The target is a transcriptional regulator of the AsnC family, from Alphaproteobacteria.

Target sequence, numbered sequentially: MQLDDTDRKLIVLLAQNARTPVSELGRRLGIARTTVQARIDRLVTNKVIAGFTIRKGEILKSAIRATVMICVEPNAGASVLSRLKTLAGIESVHTVSGRVDMIVEVSSPSTEALDFVLDQIGQASGVKSSESLIHLSTKIERSG

Starting nanobody and first parent sequence, also numbered sequentially: EVQLVESGGGLVQAGGSLRLSCVASGITIGNNYLAWYRQPPGNERDWVAVIGLDKTYYADSVKGRFTVSRDNAKNTLYLQMNSLEPEDTATYYCWDQYNAIWGQGTLVTVSS

Every structure here is a model, and whether a mutation strengthens, weakens or preserves binding is judged by computation, not by measurement.

What happens when Gly52→Tyr and Thr56→Pro in CDR2 are combined with Gln97→His in CDR3? Predicted affinity increases, and the triple mutant becomes the parent sequence. The binder's Gln97 hydrogen-bonds to the backbone of the target's Ala88 and packs against that residue. His97 gives up the hydrogen bond but spreads its contact over the target's Ala88, Pro109 and Ala113. Tyr52 adds packing on the target's Thr86 and Leu87, where Gly52 reaches nothing, while residue 56 has no steady target contact in either form. Elsewhere, the binder's Tyr33 gains a hydrogen bond to the backbone of Thr86, Tyr37 reaches Gln120, and Tyr57 lets go of Lys85. The wider aromatic contact probably helps, though the three mutations cannot be separated.

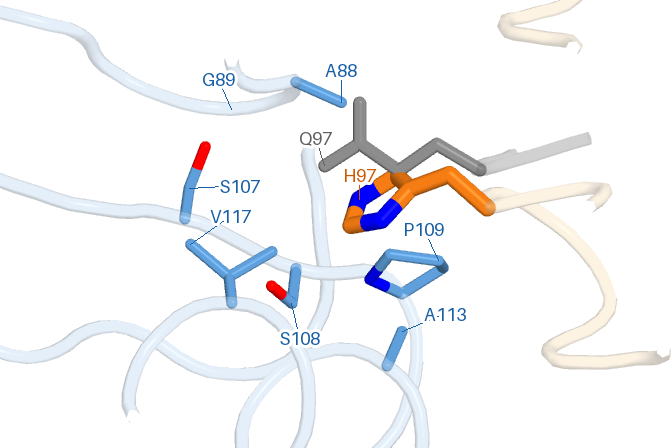
Gln97→His beside the target's Ala88, Pro109 and Ala113, with the old side chain in gray, the new one in orange and the target's residues in blue. In every panel, a dashed line is a polar contact in that particular model; the discussion ignores those that don't recur across predictions.

Can two CDR2 positions facing the target's Thr86 turn polar together, through Val50→Asn and Tyr57→Asn? The pair is computed to be unfavorable, so the parent sequence stays. Val50 makes only marginal contact with Thr86, whereas Asn50 hydrogen-bonds to that residue's backbone. Asn57 still packs on Thr86, as Tyr57 does, and the binder's Trp95 picks up Ala113. In exchange, Tyr52 loses its packing on Thr86 and Ala100 loses Glu112. One new hydrogen bond apparently does not repay the packing given up.

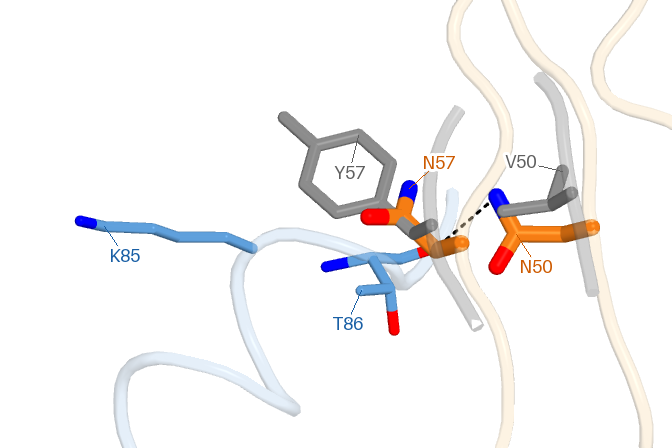
Val50→Asn and Tyr57→Asn near the target's Lys85 and Thr86.

How does the parent sequence respond to Tyr57→His in CDR2 with His97→Met in CDR3? Predicted affinity decreases sharply, and the parent is kept. In the parent, Tyr57 packs on the target's Thr86, and His97 touches Ala88, Pro109 and Ala113. The model of the mutant is too uncertain to show what His57 and Met97 do instead. The parent's contacts alone do not explain so large a drop, or say which mutation matters more.

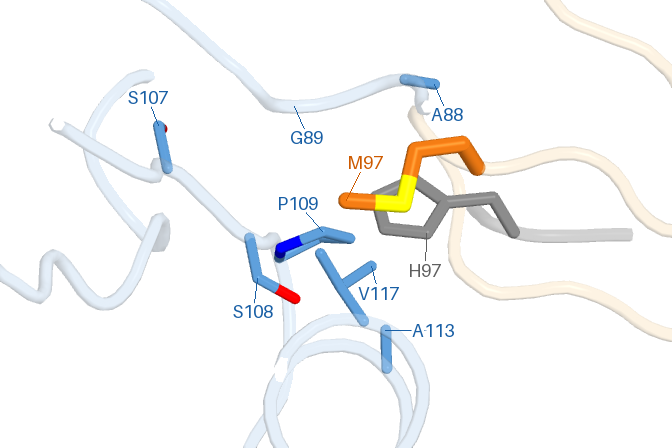
His97→Met near the target's Ala88, Pro109 and Ala113.

What if three aromatic side chains change at once: Tyr33→Leu in CDR1, Tyr57→Asn in CDR2 and Trp95→His in CDR3? This is computed to be strongly unfavorable, and the parent sequence remains. Tyr33 hydrogen-bonds to the backbone of the target's Thr86 and packs on Thr86, Leu87 and Ala88. Tyr57 adds packing on Thr86, and Trp95 covers the target's Phe116. No trustworthy new contacts can be read from the model. Leucine has no hydroxyl with which to keep Tyr33's hydrogen bond, a likely part of the loss.

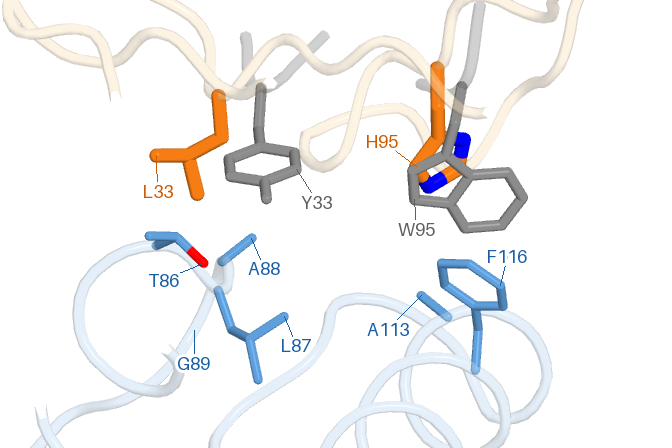
Tyr33→Leu and Trp95→His, laid onto the parent's pose, near the target's Thr86, Ala88 and Phe116.

Does the binder tolerate Tyr33→Phe in CDR1 together with Tyr52→Lys and Tyr57→Phe in CDR2? Predicted affinity again decreases by a wide margin, so nothing is carried forward. All three tyrosines pack on the target's Thr86; Tyr33 and Tyr52 also cover Leu87, and Tyr33 extends to Ala88. Phenylalanine keeps the ring at position 33 but lacks the hydroxyl, so the hydrogen bond to Thr86 is presumably lost. The mutant's own interface is not modelled reliably, and Lys52 may contribute too.

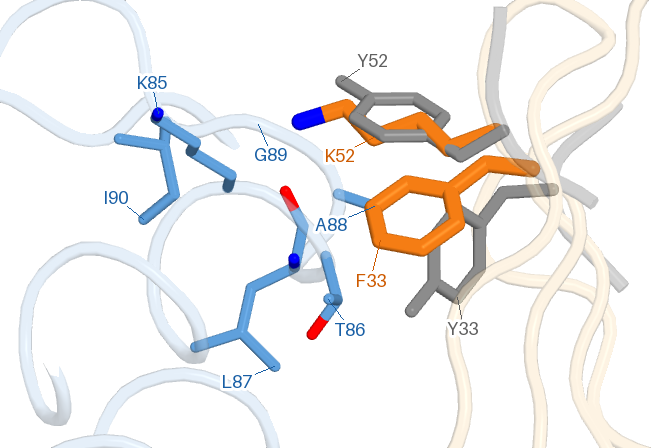
Tyr33→Phe and Tyr52→Lys, laid onto the parent's pose, near the target's Lys85, Thr86 and Leu87.

Can Tyr33→Asp in CDR1 be paired with Tyr98→Ala in CDR3? The pair is computed to be highly unfavorable, and the parent sequence is unchanged. Tyr33 holds the target's Thr86, Leu87 and Ala88, while Tyr98 packs on the target's Pro109. Alanine is far smaller than tyrosine and probably leaves much of Pro109 uncovered. The charged Asp33 changes at the same time, however, and the mutant's placement is uncertain, so the blame cannot be divided.

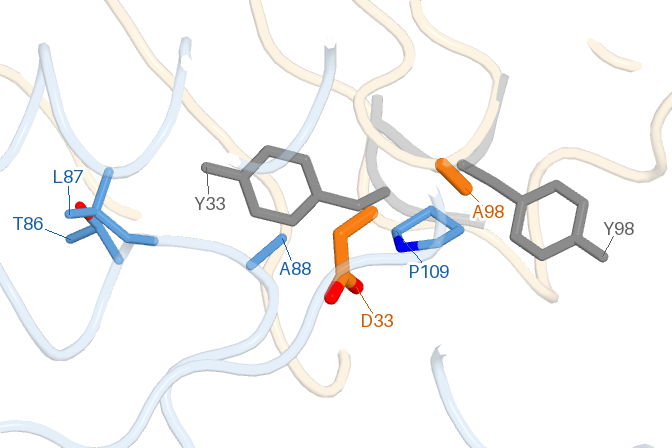
Tyr33→Asp and Tyr98→Ala, laid onto the parent's pose, near the target's Thr86, Ala88 and Pro109.

Are conservative changes easier to absorb, as in Tyr33→Phe from CDR1 with Val50→Ile and Tyr57→Phe from CDR2? Here too predicted affinity decreases greatly, and the parent sequence holds. Val50 barely meets the target's Thr86 in the parent, while Tyr33 and Tyr57 both pack on it. The modelled complex gives no dependable view of the replacements. Each new side chain resembles the old one in size and greasiness, so the missing tyrosine hydroxyls are the more obvious suspects, especially the one at position 33.

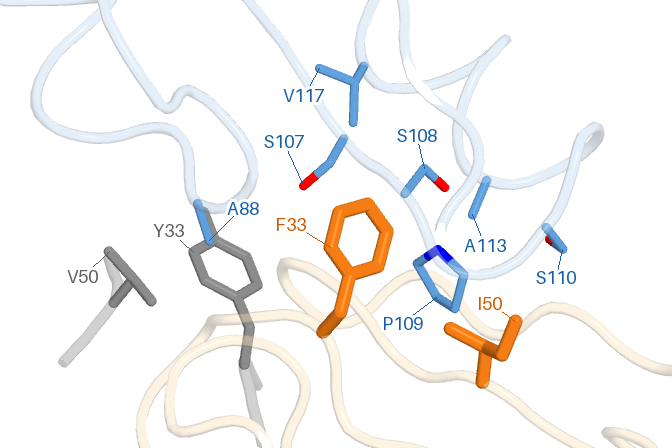
Tyr33→Phe and Val50→Ile, viewed with the target's Ala88, Pro109 and Ala113.

What do Tyr33→Asp in CDR1, Tyr52→Thr in CDR2 and Tyr98→Ile in CDR3 do as a set? They are computed to be strongly unfavorable, leaving the parent sequence in place. Three tyrosines go: Tyr33 from the target's Thr86, Leu87 and Ala88, Tyr52 from Thr86 and Leu87, and Tyr98 from Pro109. All three replacements are smaller and none is aromatic, so reduced coverage is a reasonable inference. The new arrangement itself cannot be resolved with confidence.

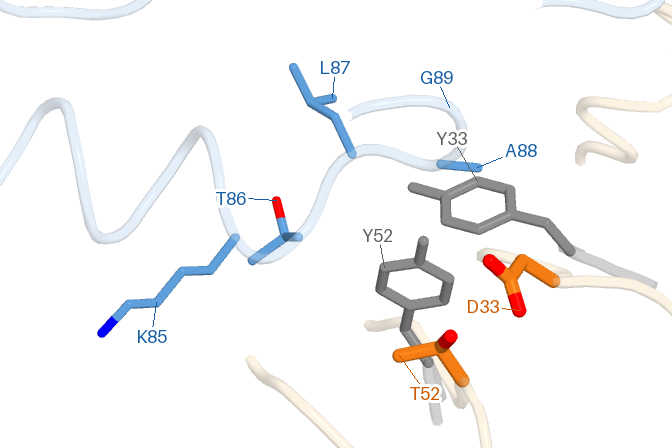
Tyr33→Asp and Tyr52→Thr near the target's Thr86, Leu87 and Ala88.

Suppose CDR2 takes on a positive charge through Tyr52→Arg while CDR3 changes by only one small residue, Ala100→Ser. Is the parent sequence improved? No: predicted affinity decreases heavily. Tyr52 packs on the target's Thr86 and Leu87, and Ala100 packs on Glu112 and Ala113. Arginine brings its charge to a region that includes the target's positively charged Lys85, so repulsion may contribute. That remains tentative, because Ser100 arrives in the same step and the mutant's pose is unreliable.

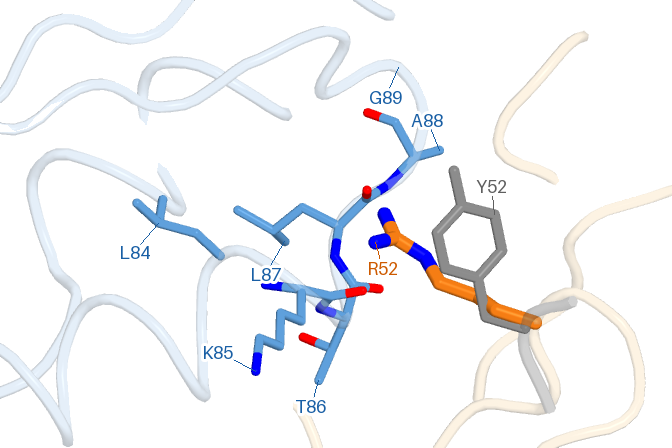
Tyr52→Arg, laid onto the parent's pose, near the target's Lys85, Thr86 and Leu87.

How does a set spanning two loops fare: Tyr33→Glu in CDR1 with His97→Asn and Tyr98→Leu in CDR3? It is computed to be far less favorable than the parent sequence, which stays. Tyr33 serves the target's Thr86, Leu87 and Ala88; His97 touches Ala88, Pro109 and Ala113; Tyr98 packs on Pro109. Glutamate puts a charge where an aromatic ring packs against Leu87 and Ala88, which is probably a poor exchange. Nothing here shows whether Asn97 helps or hurts.

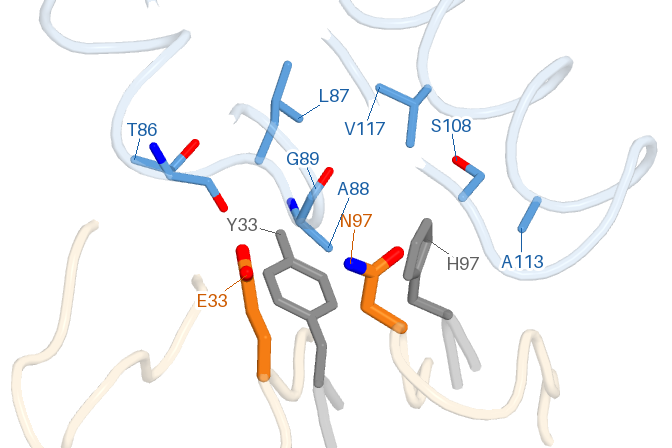
Tyr33→Glu and His97→Asn, laid onto the parent's pose, near the target's Thr86, Ala88 and Ala113.

Could Val50→His and Tyr52→Leu in CDR2 work alongside Trp95→Phe in CDR3? Predicted affinity decreases markedly, and the parent sequence is retained. Val50 has only a faint contact with the target's Thr86, Tyr52 packs on Thr86 and Leu87, and Trp95 packs on Phe116. Phenylalanine is still aromatic but smaller than tryptophan, so it may cover less of Phe116. With no dependable pose for the mutant, the other two changes remain equally open to suspicion.

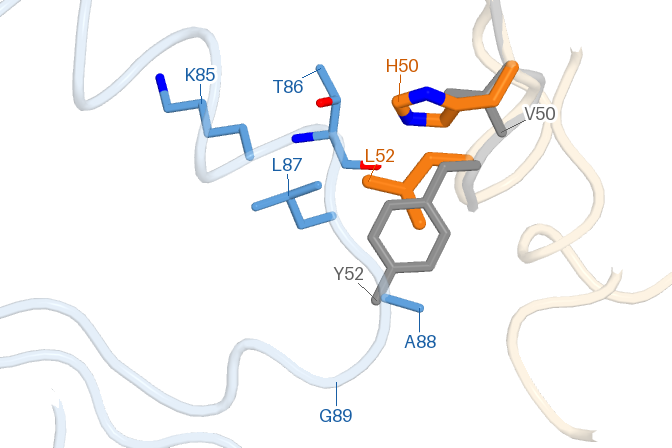
Val50→His and Tyr52→Leu, laid onto the parent's pose, near the target's Lys85, Thr86 and Leu87.

What follows from Tyr33→Val in CDR1, Tyr52→Phe in CDR2 and Ala100→Phe in CDR3? The combination is computed to be very unfavorable, so the parent sequence does not move. Tyr33 and Tyr52 share the target's Thr86 and Leu87, with Tyr33 also reaching Ala88, while the small Ala100 sits against Glu112 and Ala113. Phenylalanine is much larger than alanine and may crowd that contact. The uncertain model neither confirms this nor separates it from the loss of Tyr33.

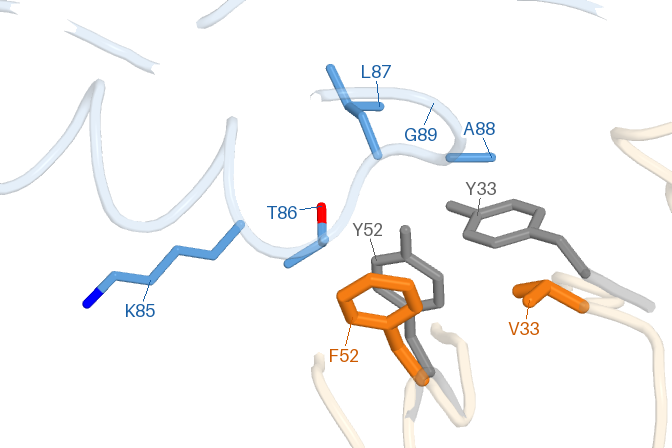
Tyr33→Val and Tyr52→Phe, laid onto the parent's pose, near the target's Thr86, Leu87 and Ala88.

If CDR3 stays aromatic through Trp95→Tyr and Tyr98→Phe, can CDR1 accept Tyr33→Asp? Predicted affinity decreases strongly, and the parent sequence is kept. Trp95 packs on the target's Phe116 and Tyr98 on Pro109; their replacements keep a ring at each position. Asp33 keeps neither the ring nor the hydroxyl that serve the target's Thr86, Leu87 and Ala88, which makes it a plausible main cause. The mutant cannot be placed well enough to settle the matter.

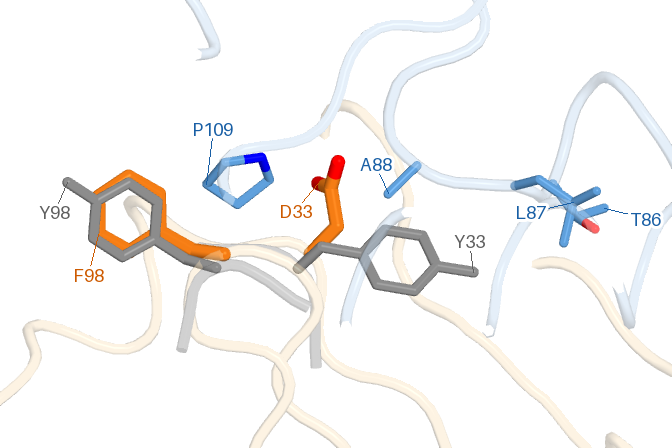
Tyr33→Asp and Tyr98→Phe, laid onto the parent's pose, near the target's Thr86, Ala88 and Pro109.

What is the effect of Tyr52→Met in CDR2 with His97→Tyr in CDR3? The pair is computed to be strongly unfavorable, and the parent sequence stands. Tyr52 packs on the target's Thr86 and Leu87, and His97 on Ala88, Pro109 and Ala113. Tyrosine is bulkier than histidine, so crowding at position 97 is possible. The contacts offer no proof, since the mutant's interface is poorly defined.

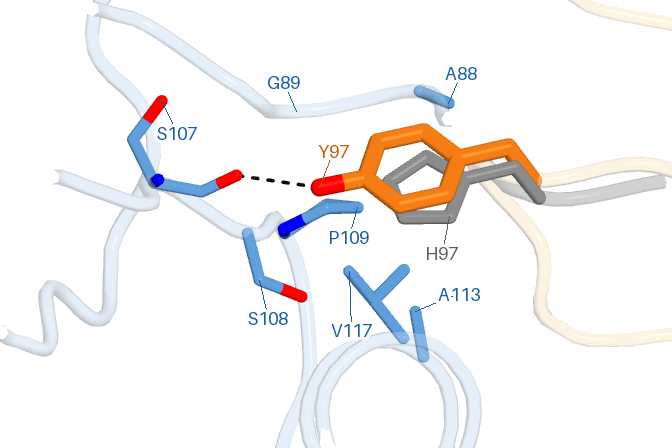
His97→Tyr near the target's Ala88, Pro109 and Ala113.

Now the same two positions both shrink, with Tyr52→Gly in CDR2 and His97→Asn in CDR3. Does the interface gain or lose? Predicted affinity increases, and this double mutant becomes the parent sequence. On paper it gives up contacts: Gly52 no longer touches the target's Thr86 and Leu87, and Asn97 keeps Ala88 but leaves Pro109 and Ala113. In return, the binder's Val50 and Leu53 now pack on Thr86. Smaller side chains may let these neighbors settle closer, though the contacts do not fully explain the gain or divide it between the two mutations.

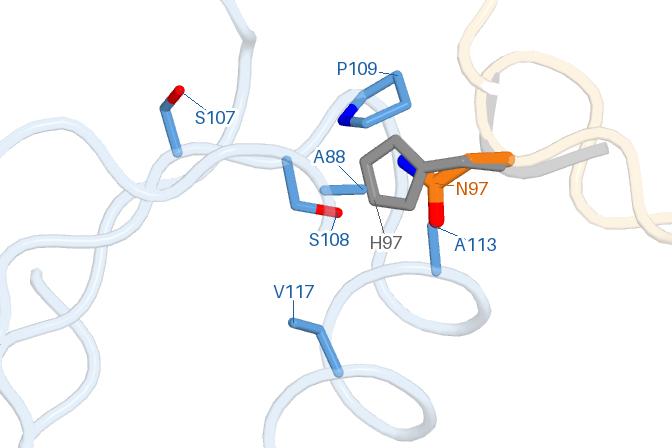
His97→Asn near the target's Ala88, Pro109 and Ala113.

Can this parent sequence take Tyr33→Pro in CDR1 with Val50→Thr and Tyr57→Ile in CDR2? Predicted affinity decreases by a large amount, and the parent is unchanged. All three original residues pack on the target's Thr86, and Tyr33 also hydrogen-bonds to its backbone while covering Leu87 and Ala88. Proline's side chain cannot form a hydrogen bond, so that link is probably lost. The mutant's contacts are too uncertain to judge Thr50 or Ile57.

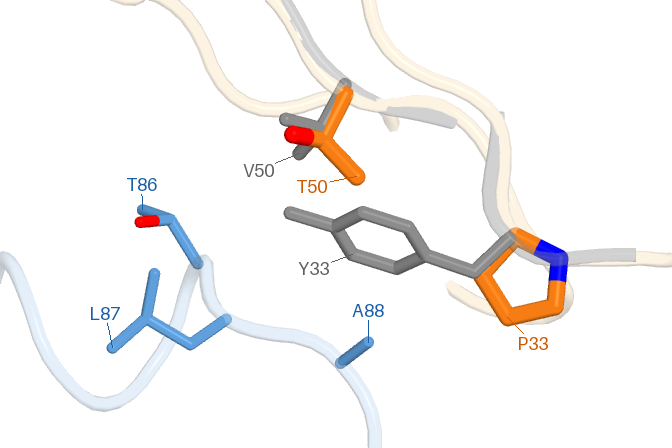
Tyr33→Pro and Val50→Thr, laid onto the parent's pose, near the target's Thr86, Leu87 and Ala88.

What becomes of CDR3 with Tyr98→Asp and Ala100→Val? The pair is computed to be highly unfavorable, so neither mutation is kept. Tyr98 packs on the target's Pro109, while Ala100 touches Glu112 and Ala113. Aspartate replaces a broad ring with a small charged group, a poor match for nonpolar Pro109. Val100 is bulkier than alanine and could also interfere, but no reliable pose tells the two apart.

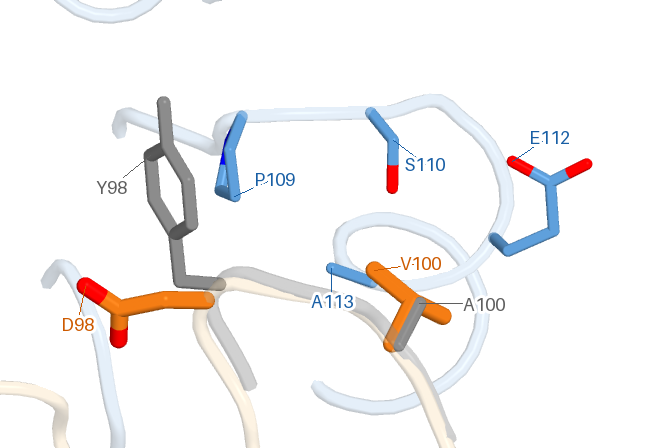
Tyr98→Asp and Ala100→Val, laid onto the parent's pose, near the target's Pro109, Glu112 and Ala113.

Do Val50→Pro and Tyr57→Val in CDR2 combine well with Tyr98→Val in CDR3? Predicted affinity decreases severely, and the parent sequence remains as it is. Val50 and Tyr57 pack on the target's Thr86, and Tyr98 packs on Pro109. Valine is much smaller than tyrosine, so both Thr86 and Pro109 probably lose coverage. The effect of Pro50 cannot be isolated, and the mutant's pose is not dependable.

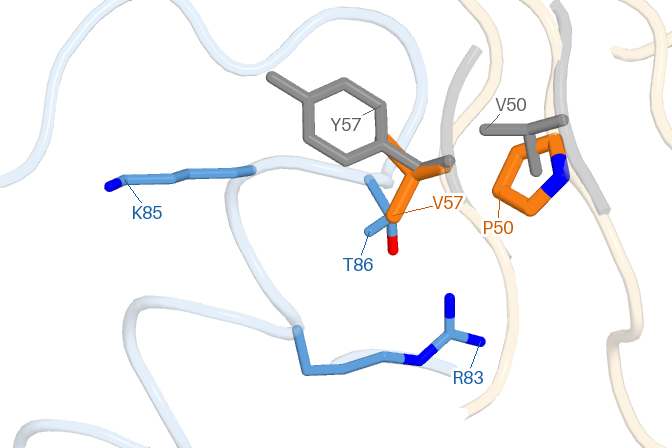
Val50→Pro and Tyr57→Val near the target's Arg83, Lys85 and Thr86, laid onto the parent's pose.

The overall best is therefore the parent sequence that carries Gly52 and Asn97. Position 52 has returned to its original glycine, so only Thr56→Pro and Gln97→Asn separate this design from the start, and its predicted affinity is far higher.

Final nanobody sequence: EVQLVESGGGLVQAGGSLRLSCVASGITIGNNYLAWYRQPPGNERDWVAVIGLDKPYYADSVKGRFTVSRDNAKNTLYLQMNSLEPEDTATYYCWDNYNAIWGQGTLVTVSS

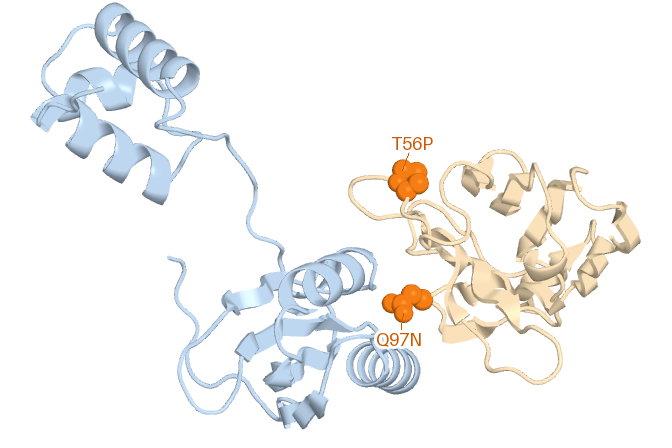
The whole final complex, with the target in pale blue, the binder in pale orange and the side chains that differ from the start as orange spheres.

The predictions favor a binder that lays aromatic side chains over a mostly nonpolar surface and keeps its other contacts small. Tyr33 appears central, hydrogen-bonding to the backbone of the target's Thr86 and packing on Thr86, Leu87 and Ala88. Every set that replaces it, whether with an aromatic, aliphatic or charged residue or with proline, scores far worse. Tyr57 on Thr86, Trp95 on Phe116 and Tyr98 on Pro109 follow the same pattern, so large aromatic residues are the safer choice there. Because those mutations always come in company, the importance of each position is an inference.

Small residues suit other places. Ala100 fits against the target's Glu112 and Ala113, and the sets that bring in serine, valine or phenylalanine all fail. Val50 is best left alone, since none of its replacements belongs to a successful set. At position 97, compact polar asparagine beside Ala88 is favored, while methionine and tyrosine appear only in losing pairs. Position 52 needs no target contact: tyrosine is part of one gain, yet glycine is part of the next. Charged residues at 33, 52 and 98 are best avoided, as each appears only in sets with much lower predicted affinity. The framework residues Tyr37, Trp47 and Trp102 also touch the target, at Phe116 and Gln120, at Arg83 and Thr86, and at Phe116 respectively, but they are never varied, so their contacts are simply worth preserving.